The target is a putative pentatricopeptide from Rosaceae, possibly a single domain of it: MQELKIHPTEETFTCMINVYSSLGMFRNITFLWGDMKRNMDNGNLVVSRDLYEYLLLNFVRGGYFERVMEVINYMKEHSMFADKWMYRSEFLKLHKNLYRNLKASEARTYAQRKRLEYVQAFRKWVGID

The starting nanobody, numbered sequentially along its chain, is: QVQLQESGGGLVQAGDSLRLSCTTSGSLFRFLEMGWFRQAPGEEREFGASINFAGRTKYADSVKGRFTISRDNAKNTVYLQMNSLKAEDTAVYYCAAGFPGRGGSAFNAEYWGQGTQVTVSS

Computed backbone of the complex, before any changes:
């Protein structure tokens, strides 16, 4: 029975991420990341460094900073290290007002506090704070 | 950081062919949409051709049928094969790149090369 299982390849995930990214559908990429994690954890998928970095780019652009920090941790566990300069640049271009607004509002809900936490962790990781 | 470097420009005769190359730095080339723009003296920079991650191409009407864009992901390089060159093709040719995402249906050039001169004498 397990010999009949077919598991998505890295190329399969790459193609799907490319399609969603081209459509600006970053939320759908978070669902693909969930599937990728399950396949990696089960030993059915190996993810290249450049695909990890492409996930980082899409999650930074989409504002999914919890997912950004998850991908960073997976990369560390596989001894892979990203060039931080691109992600720093993308953040300052697209999301500097997000951080300012979260800080100014003092993050009132659990979700807002969690989002601020992950944005702050990202800012430390790229060397802004 | 995405950096682009063009090569292959020069002086040719009308009717000749020329191939431009653009090499891209960094690990994300295979995810970029790549393109070529051109700018004649005193004119605005205009779109020539683009190629997305899946290899789908688009061309401006003025070059369609004469120019071919292609990519080699193993070499981080995009090419523009220019055939049947005309004097009006004289311009500085710029390589451009962009990632897919929010911003509409058109190729959104985010990164630019320094340009390479193509001169077509009649």
């Amino acid at each position: 029975m397990q010999e009949l299982k077919i598991h998505p390849t890295e190329e399969t995930f790459t193609c799907m991420i490319n399609v969603y990214s081209s459509l600006g559908m970053f939320r759908n990429i978070t669902f693909l990341w969930g599937d990728m994690k399950r396949n990696m954890d089960n030993g059915n998928l190996v993810v290249s460094r450049d695909l990890y970095e492409y996930l980082l780019l899409n999650f930074v652009r989409g504002g999914y900073f919890e997912r950004v920090m998850e991908v960073i941790n997976y990369m560390k566990e596989h001894s892979m290290f990203a060039d931080k300069w691109m992600y720093r640049s993308e953040f300052l271009k697209l999301h500097k007002n997000l951080y300012r607004n979260l800080k100014a509002s003092e993050a009132r809900t659990y979700a807002q506090r969690k989002r601020l936490e992950y944005v702050q962790a990202f800012r430390k990781w790229v060397g802004i704070d | 950081q995405v950096q682009l470097q063009e090569s292959g420009g020069g002086l040719v005769q009308a009717g000749d062919s020329l191939r431009l190359s653009c090499t891209t730095s960094g690990s994300l080339f295979r995810f970029l949409e790549m393109g070529w723009f051109r700018q004649a003296p005193g004119e605005e920079r205009e779109f020539g051709a683009s190629i997305n991650f899946a290899g789908r191409t688009k061309y401006a009407d003025s070059v369609k049928g004469r120019f071919t864009i292609s990519r080699d992901n193993a070499k981080n390089t995009v090419y523009l094969q220019m055939n049947s060159l005309k004097a009006e093709d004289t311009a500085v040719y710029y390589c451009a790149a962009g990632f897919p995402g929010r911003g509409g249906s058109a190729f959104n050039a985010e990164y630019w090369g320094q340009g390479t001169q193509v001169t077509v004498s009649s």

All structures and binding outcomes here are computed predictions, not measurements.

The first candidate combines Leu28Phe and Arg30Pro in CDR1 with Phe53Tyr in CDR2, and predicted affinity is far lower. Originally, the binder's Leu28 rests against target Glu53, Tyr54 and Met86, Arg30 forms a salt bridge with target Asp50, and Phe53 meets target Asn18. The edited binder cannot be placed reliably. Proline removes the charge and restricts the backbone, making it one plausible cause.

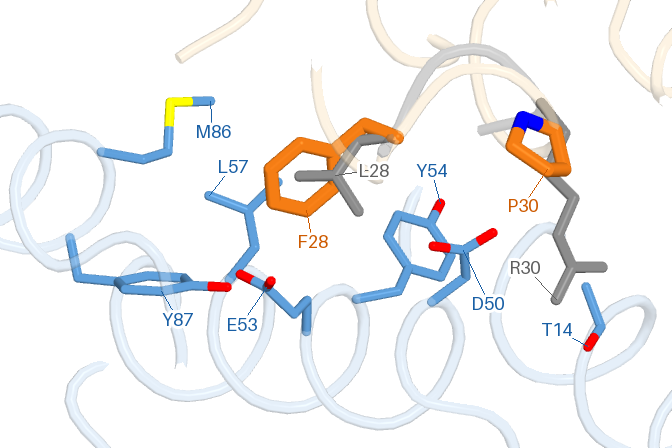
Leu28Phe and Arg30Pro near target Asp50, Glu53 and Tyr54, with old side chains gray, new ones orange and target residues blue. Each close-up shows one of several predicted models, with close polar atoms joined by dashes; some don't hold up in repeat predictions, and the text doesn't count them.

Phe99Trp, Pro100Tyr and Tyr111Ile, all in CDR3, are predicted to be very harmful together. Phe99 normally lies against target Leu57, Arg61 and Met86, and Pro100 against target Ser21 and Ser22, while Tyr111 is peripheral. No dependable complex emerges, so crowding by the larger rings is only a guess.

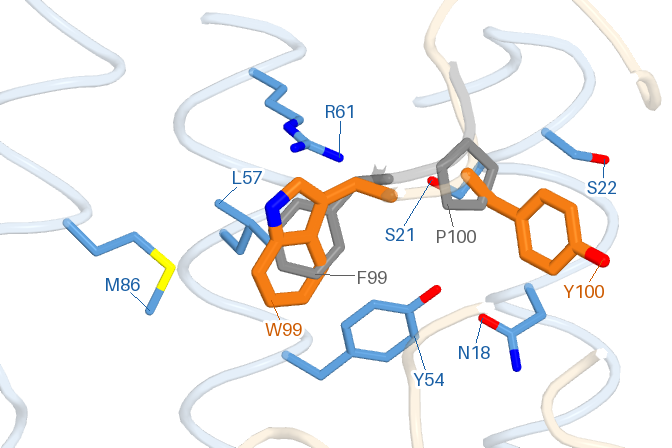
Phe99Trp and Pro100Tyr near target Ser21, Ser22, Leu57 and Arg61.

With Leu28Phe and Phe31Tyr in CDR1, computed binding goes down. Phe28 keeps leucine's partners and also reaches target Leu57. Phe31 sits among target Thr14, Asp50, Leu51 and Tyr54, but the more polar tyrosine loses Leu51. The binder's Arg30 salt bridge also disappears, and these losses may outweigh the added packing.

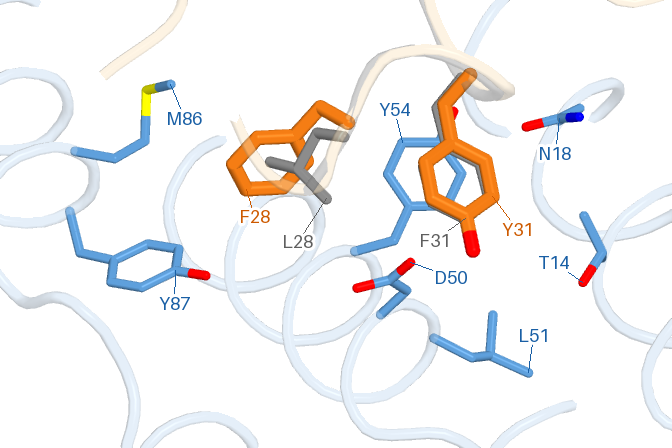
Leu28Phe and Phe31Tyr near target Thr14, Asp50, Leu51 and Tyr54.

Phe53Ile and Ala54Asp in CDR2, with Gly101Thr in CDR3, make predicted affinity much higher. Ile53 still touches target Asn18, and binder position 54 has no lasting contact before or after. Thr101 gives up glycine's backbone hydrogen bond to target Ser21, while neighboring Arg102 gains one to target Ser22 and Phe99 reaches target Tyr54. CDR3 may be better seated, though no single edit can be credited. This becomes the best design so far.

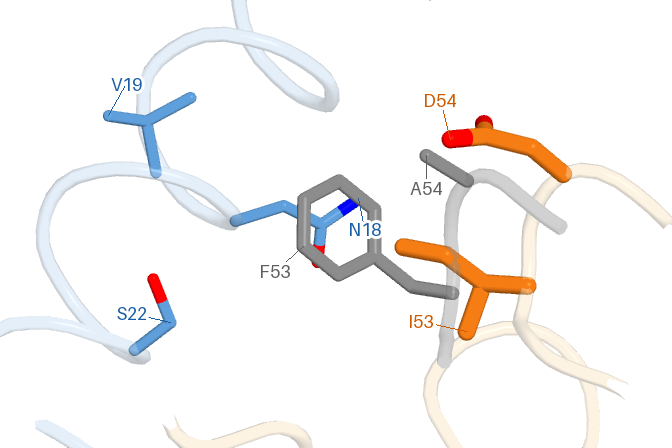
Phe53Ile and Ala54Asp shown with target Asn18, Val19 and Ser22.

The next candidate adds Arg30Ala and Pro100Ile and is strongly disfavored by the calculation. In the best design so far, Arg30 pairs with target Glu10 and Asp50 and hydrogen-bonds to target Ser48, whereas Pro100 only grazes target Ser22. The new binding arrangement is uncertain, but alanine offers nothing to that acidic patch.

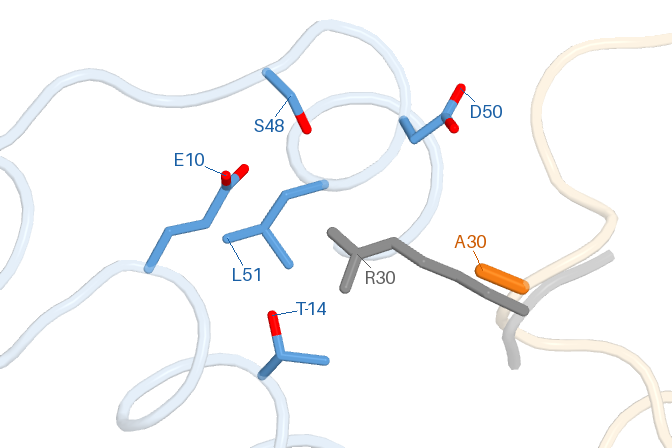
Arg30Ala near target Glu10, Ser48 and Asp50.

Leu28Tyr, Phe31Tyr and Phe99Val send computed binding sharply down. All three original side chains lean on target Tyr54, and their replacements yield no trustworthy complex. Adding hydroxyls while removing a ring may disrupt this largely nonpolar cluster.

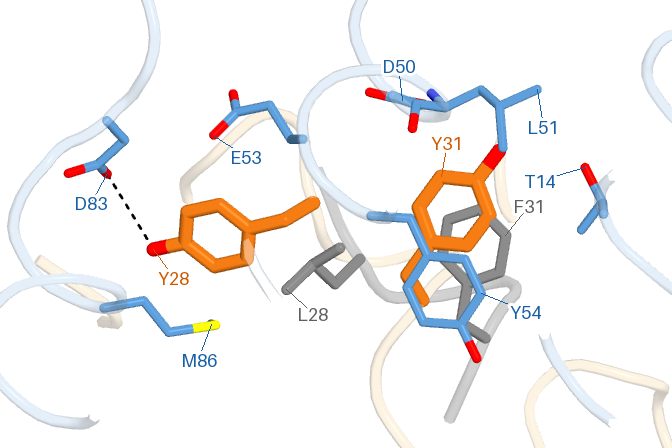
Leu28Tyr and Phe31Tyr near target Leu51, Tyr54 and Met86.

For Phe31Met with Pro100His, predicted affinity is much lower. Methionine keeps the ring's partners, and His100 gains a backbone hydrogen bond to target Ser21. However, the binder's Arg102 loses its bond to target Ser22, and its Ser27 leaves target Asp50. A flexible side chain may touch the same residues as a ring yet fill the space less well.

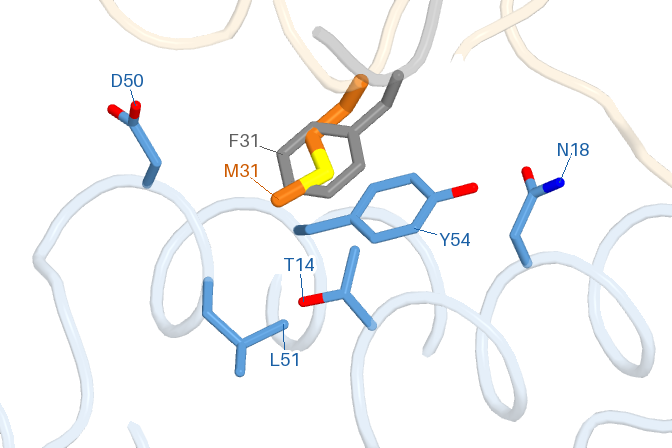
Phe31Met near target Thr14, Asp50, Leu51 and Tyr54.

The pairing of Ile53Arg and Thr101Ile is predicted to be helpful. Isoleucine at binder position 53 simply rests on target Asn18, whereas arginine also hydrogen-bonds to it and to target Tyr54. The binder's Ser27 gains a bond to target Arg49, while Ile101, like threonine, only brushes target Ser22. Arginine's reach and hydrogen-bond donors seem the likelier explanation, and both edits carry forward.

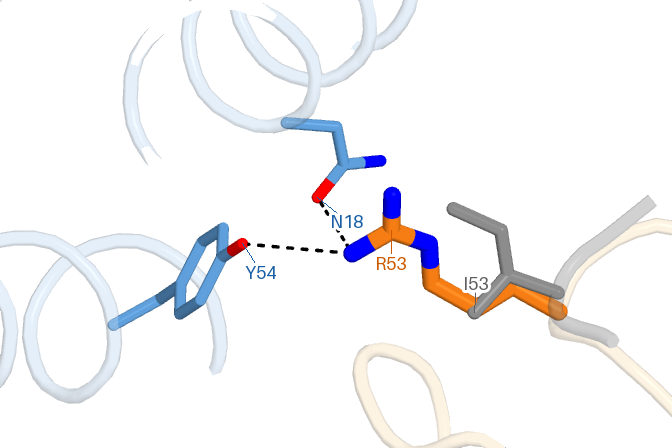
Ile53Arg near target Asn18 and Tyr54.

With Gly98Lys and Pro100Asn in CDR3, computed binding goes up. Lys98, like glycine, makes no lasting contact, but Asn100 settles against target Ser22 with a hydrogen bond between backbones. The binder's Ile101 now reaches target Phe26, Tyr54 and Leu57, although its Val2 and Ser27 lose contacts. Replacing proline may free the loop to bury that isoleucine. Both edits join the best design so far.

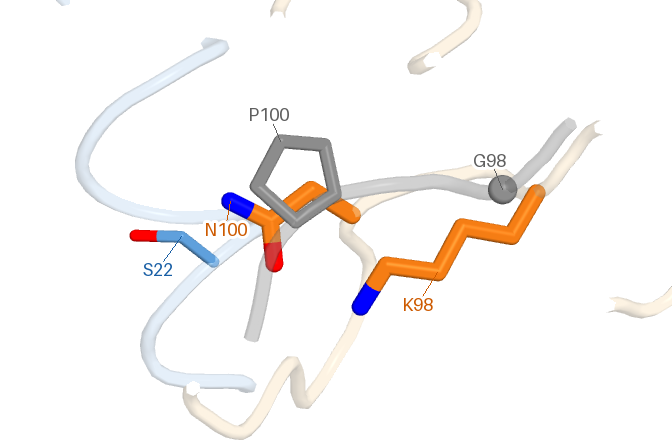
Gly98Lys and Pro100Asn shown with target Ser22.

Arg53Leu and the reversal Asn100Pro are together disfavored by the calculation. Leucine cannot make arginine's hydrogen bonds to target Asn18 and Tyr54, and proline loses the backbone bond to target Ser22. This supports the value of those polar contacts without separating their contributions.

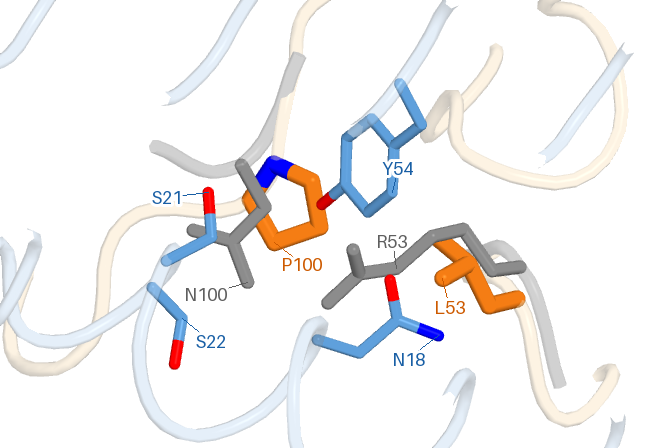
Arg53Leu and Asn100Pro near target Asn18, Ser22 and Tyr54.

Combining Phe31Tyr with the CDR3 edits Arg102Phe and Gly103Pro leaves predicted affinity far lower. Tyr31 again loses target Leu51. Phe102 retains arginine's backbone bond, now to target Ser21, but loses its contact with target Gly24. Pro103 lies against target Ser22 and Leu23 without glycine's backbone bond to Ser22, perhaps because proline has no amide hydrogen. The binder's Arg53 also loses its hydrogen bonds.

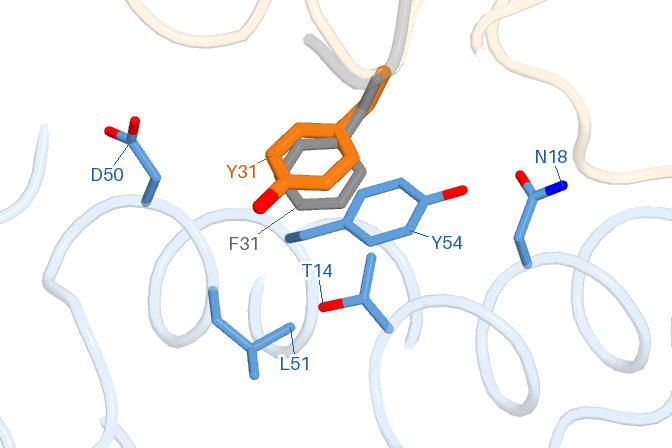
Phe31Tyr near target Thr14, Asp50, Leu51 and Tyr54.

When Phe31Tyr accompanies Arg53Thr, computed binding goes down. Tyrosine trades packing against target Leu51 for a hydrogen bond to its backbone. The short threonine scarcely reaches target Asn18, and the binder's Arg30 lets go of target Glu10 and Ser48. The new bond apparently does not repay these losses.

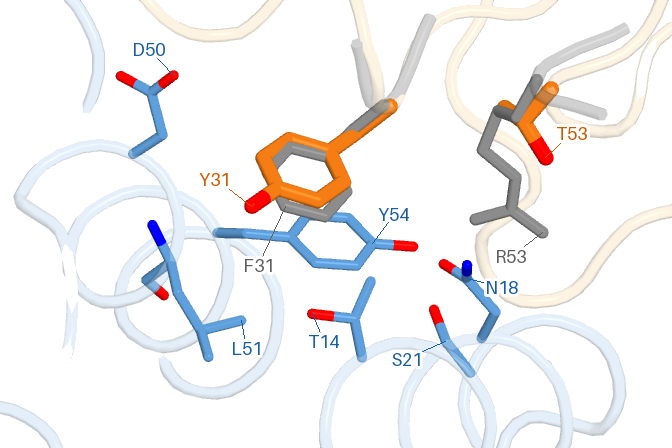
Phe31Tyr and Arg53Thr near target Asn18, Leu51 and Tyr54.

Arg30His with Asn100Leu is predicted to be very harmful. The original residues hold the target's Glu10 and Asp50 patch and its Ser22, respectively, and the candidate has no reliable placement. Histidine, shorter than arginine and mostly neutral, probably cannot sustain the salt bridges.

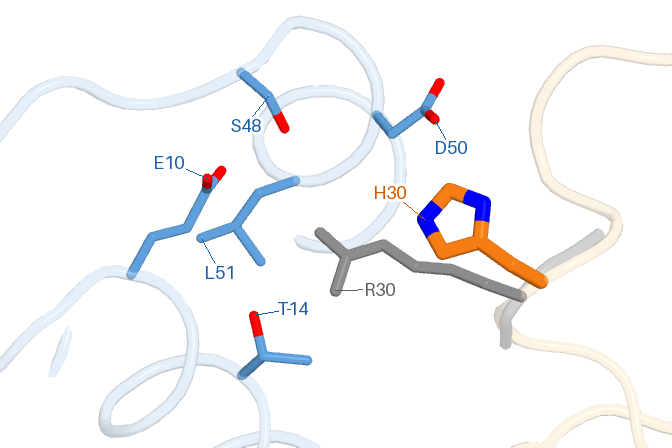
Arg30His near target Glu10, Ser48 and Asp50.

After Ile101Tyr and Gly103Arg, predicted affinity is much lower. Ile101 nestles among target Phe26, Tyr54, Leu57, Asn58 and Arg61, but tyrosine leaves that site and only skims target Ser22. Backbone bonds from binder positions 102 and 103 vanish too, suggesting that the loop cannot hold its shape with the added bulk.

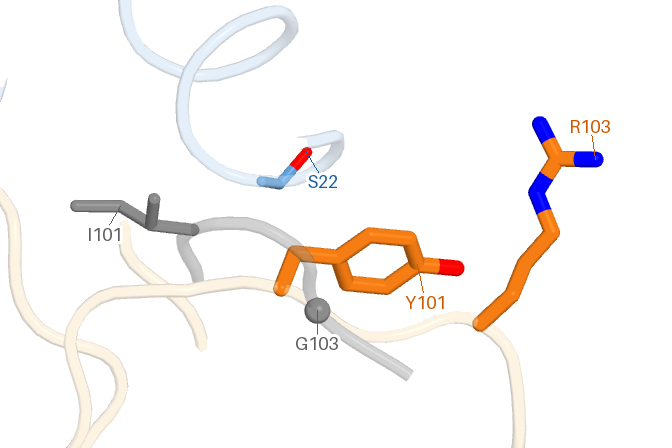
Ile101Tyr and Gly103Arg with target Ser22, the old binder overlaid on the new pose.

The calculation strongly disfavors Arg53Ser with Ile101Leu. Serine loses the hydrogen bonds to target Asn18 and Tyr54, and Leu101 makes no lasting contact despite matching isoleucine in size. Branching close to the backbone may matter here, although the accompanying edit prevents a firm conclusion.

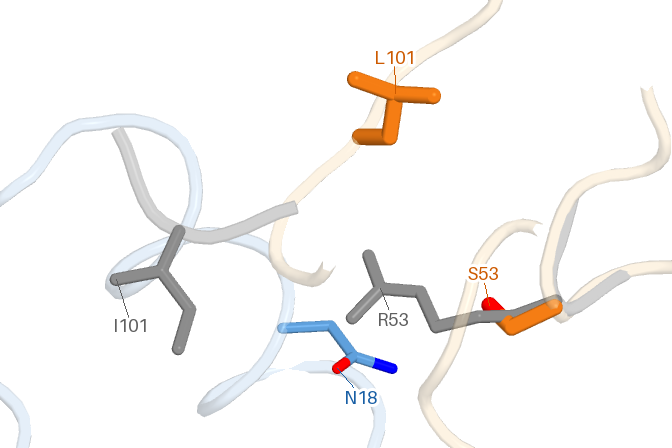
Arg53Ser and Ile101Leu with target Asn18, the old binder overlaid on the new pose.

Phe31Trp and the CDR3 edit Glu110Gln take computed binding down steeply. Glutamine lacks the charge for Glu110's salt bridge with target Arg61, and tryptophan may be too large for the space beside target Leu51. Without a credible complex, either explanation remains open.

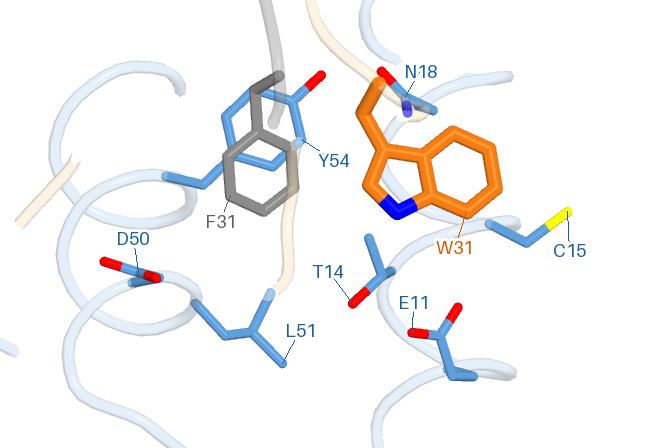
Phe31Trp near target Thr14, Asp50, Leu51 and Tyr54.

A candidate with Leu28Tyr and Tyr111Leu has far lower predicted affinity. Its contacts cannot be assigned with confidence. Since the binder's Tyr111 only grazes target Arg61 and Glu90, disturbed packing at Leu28 is plausible, though Tyr111 could also support its own loop.

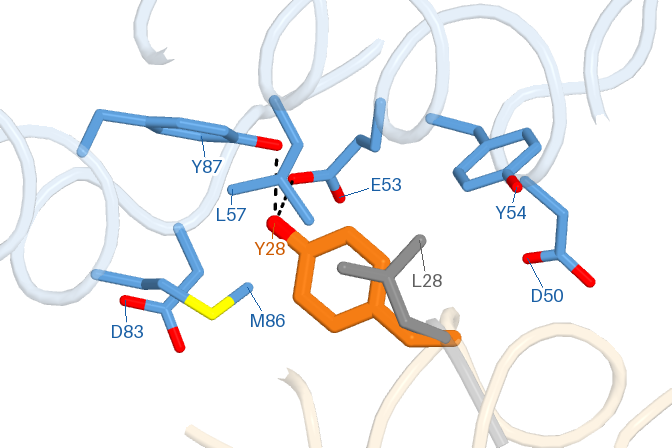
Leu28Tyr near target Glu53, Tyr54 and Met86.

Leu28Asp and Phe31Trp together are predicted to be very harmful. No settled arrangement emerges. Aspartate would replace nonpolar packing with a negative charge beside target Glu53, while tryptophan may again crowd the phenylalanine site.

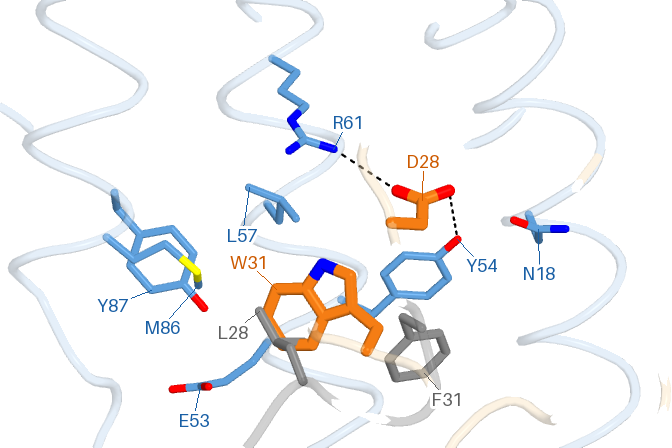
Leu28Asp and Phe31Trp shown with target Glu53, Tyr54, Leu57 and Met86.

The best design overall comes from the candidate that adds Gly98Lys and Pro100Asn. Relative to the start, it also carries Phe53Arg, Ala54Asp and Gly101Ile. Its predicted affinity is far higher than the starting nanobody's, and its interface is modelled with confidence.

Its sequence is: QVQLQESGGGLVQAGDSLRLSCTTSGSLFRFLEMGWFRQAPGEEREFGASINRDGRTKYADSVKGRFTISRDNAKNTVYLQMNSLKAEDTAVYYCAAKFNIRGGSAFNAEYWGQGTQVTVSS

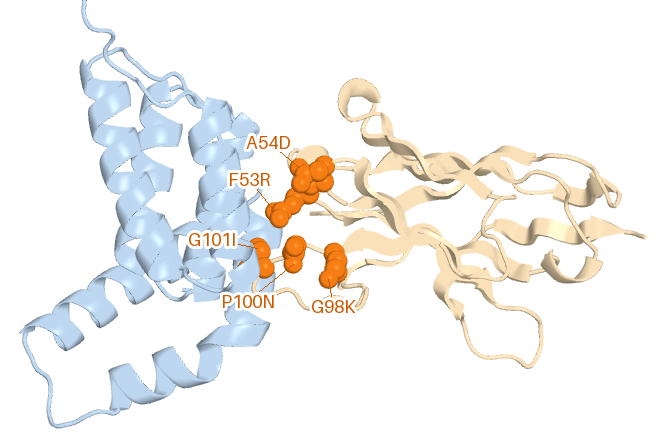
The whole final complex, with the target pale blue, the binder pale orange and side chains that differ from the start as orange spheres.

The predictions favor a binder that surrounds target Tyr54 with fitted nonpolar side chains: Leu28, Phe31 and Ile101, with Phe99 nearby on target Leu57. Around these they favor long polar or charged partners: Arg30 for target Glu10 and Asp50, and Arg53 for target Asn18 and Tyr54. The binder also retains Glu110 against target Arg61 and framework Gln1 against target Asp83 and Trp85. In CDR3, the preferred loop lets the backbones of Asn100, Arg102 and Gly103 hydrogen-bond to target Ser21 and Ser22.

The calculation disfavors binders with an aromatic or acidic residue at 28, substitutes for Arg30 or Phe31, short side chains in place of Arg53, leucine or tyrosine at 101, or proline at 100 or 103. Because every candidate combines edits, these preferences are inferred from recurring patterns and modelled contacts, and the contributions of the binder's Asp54 and Lys98 remain unresolved.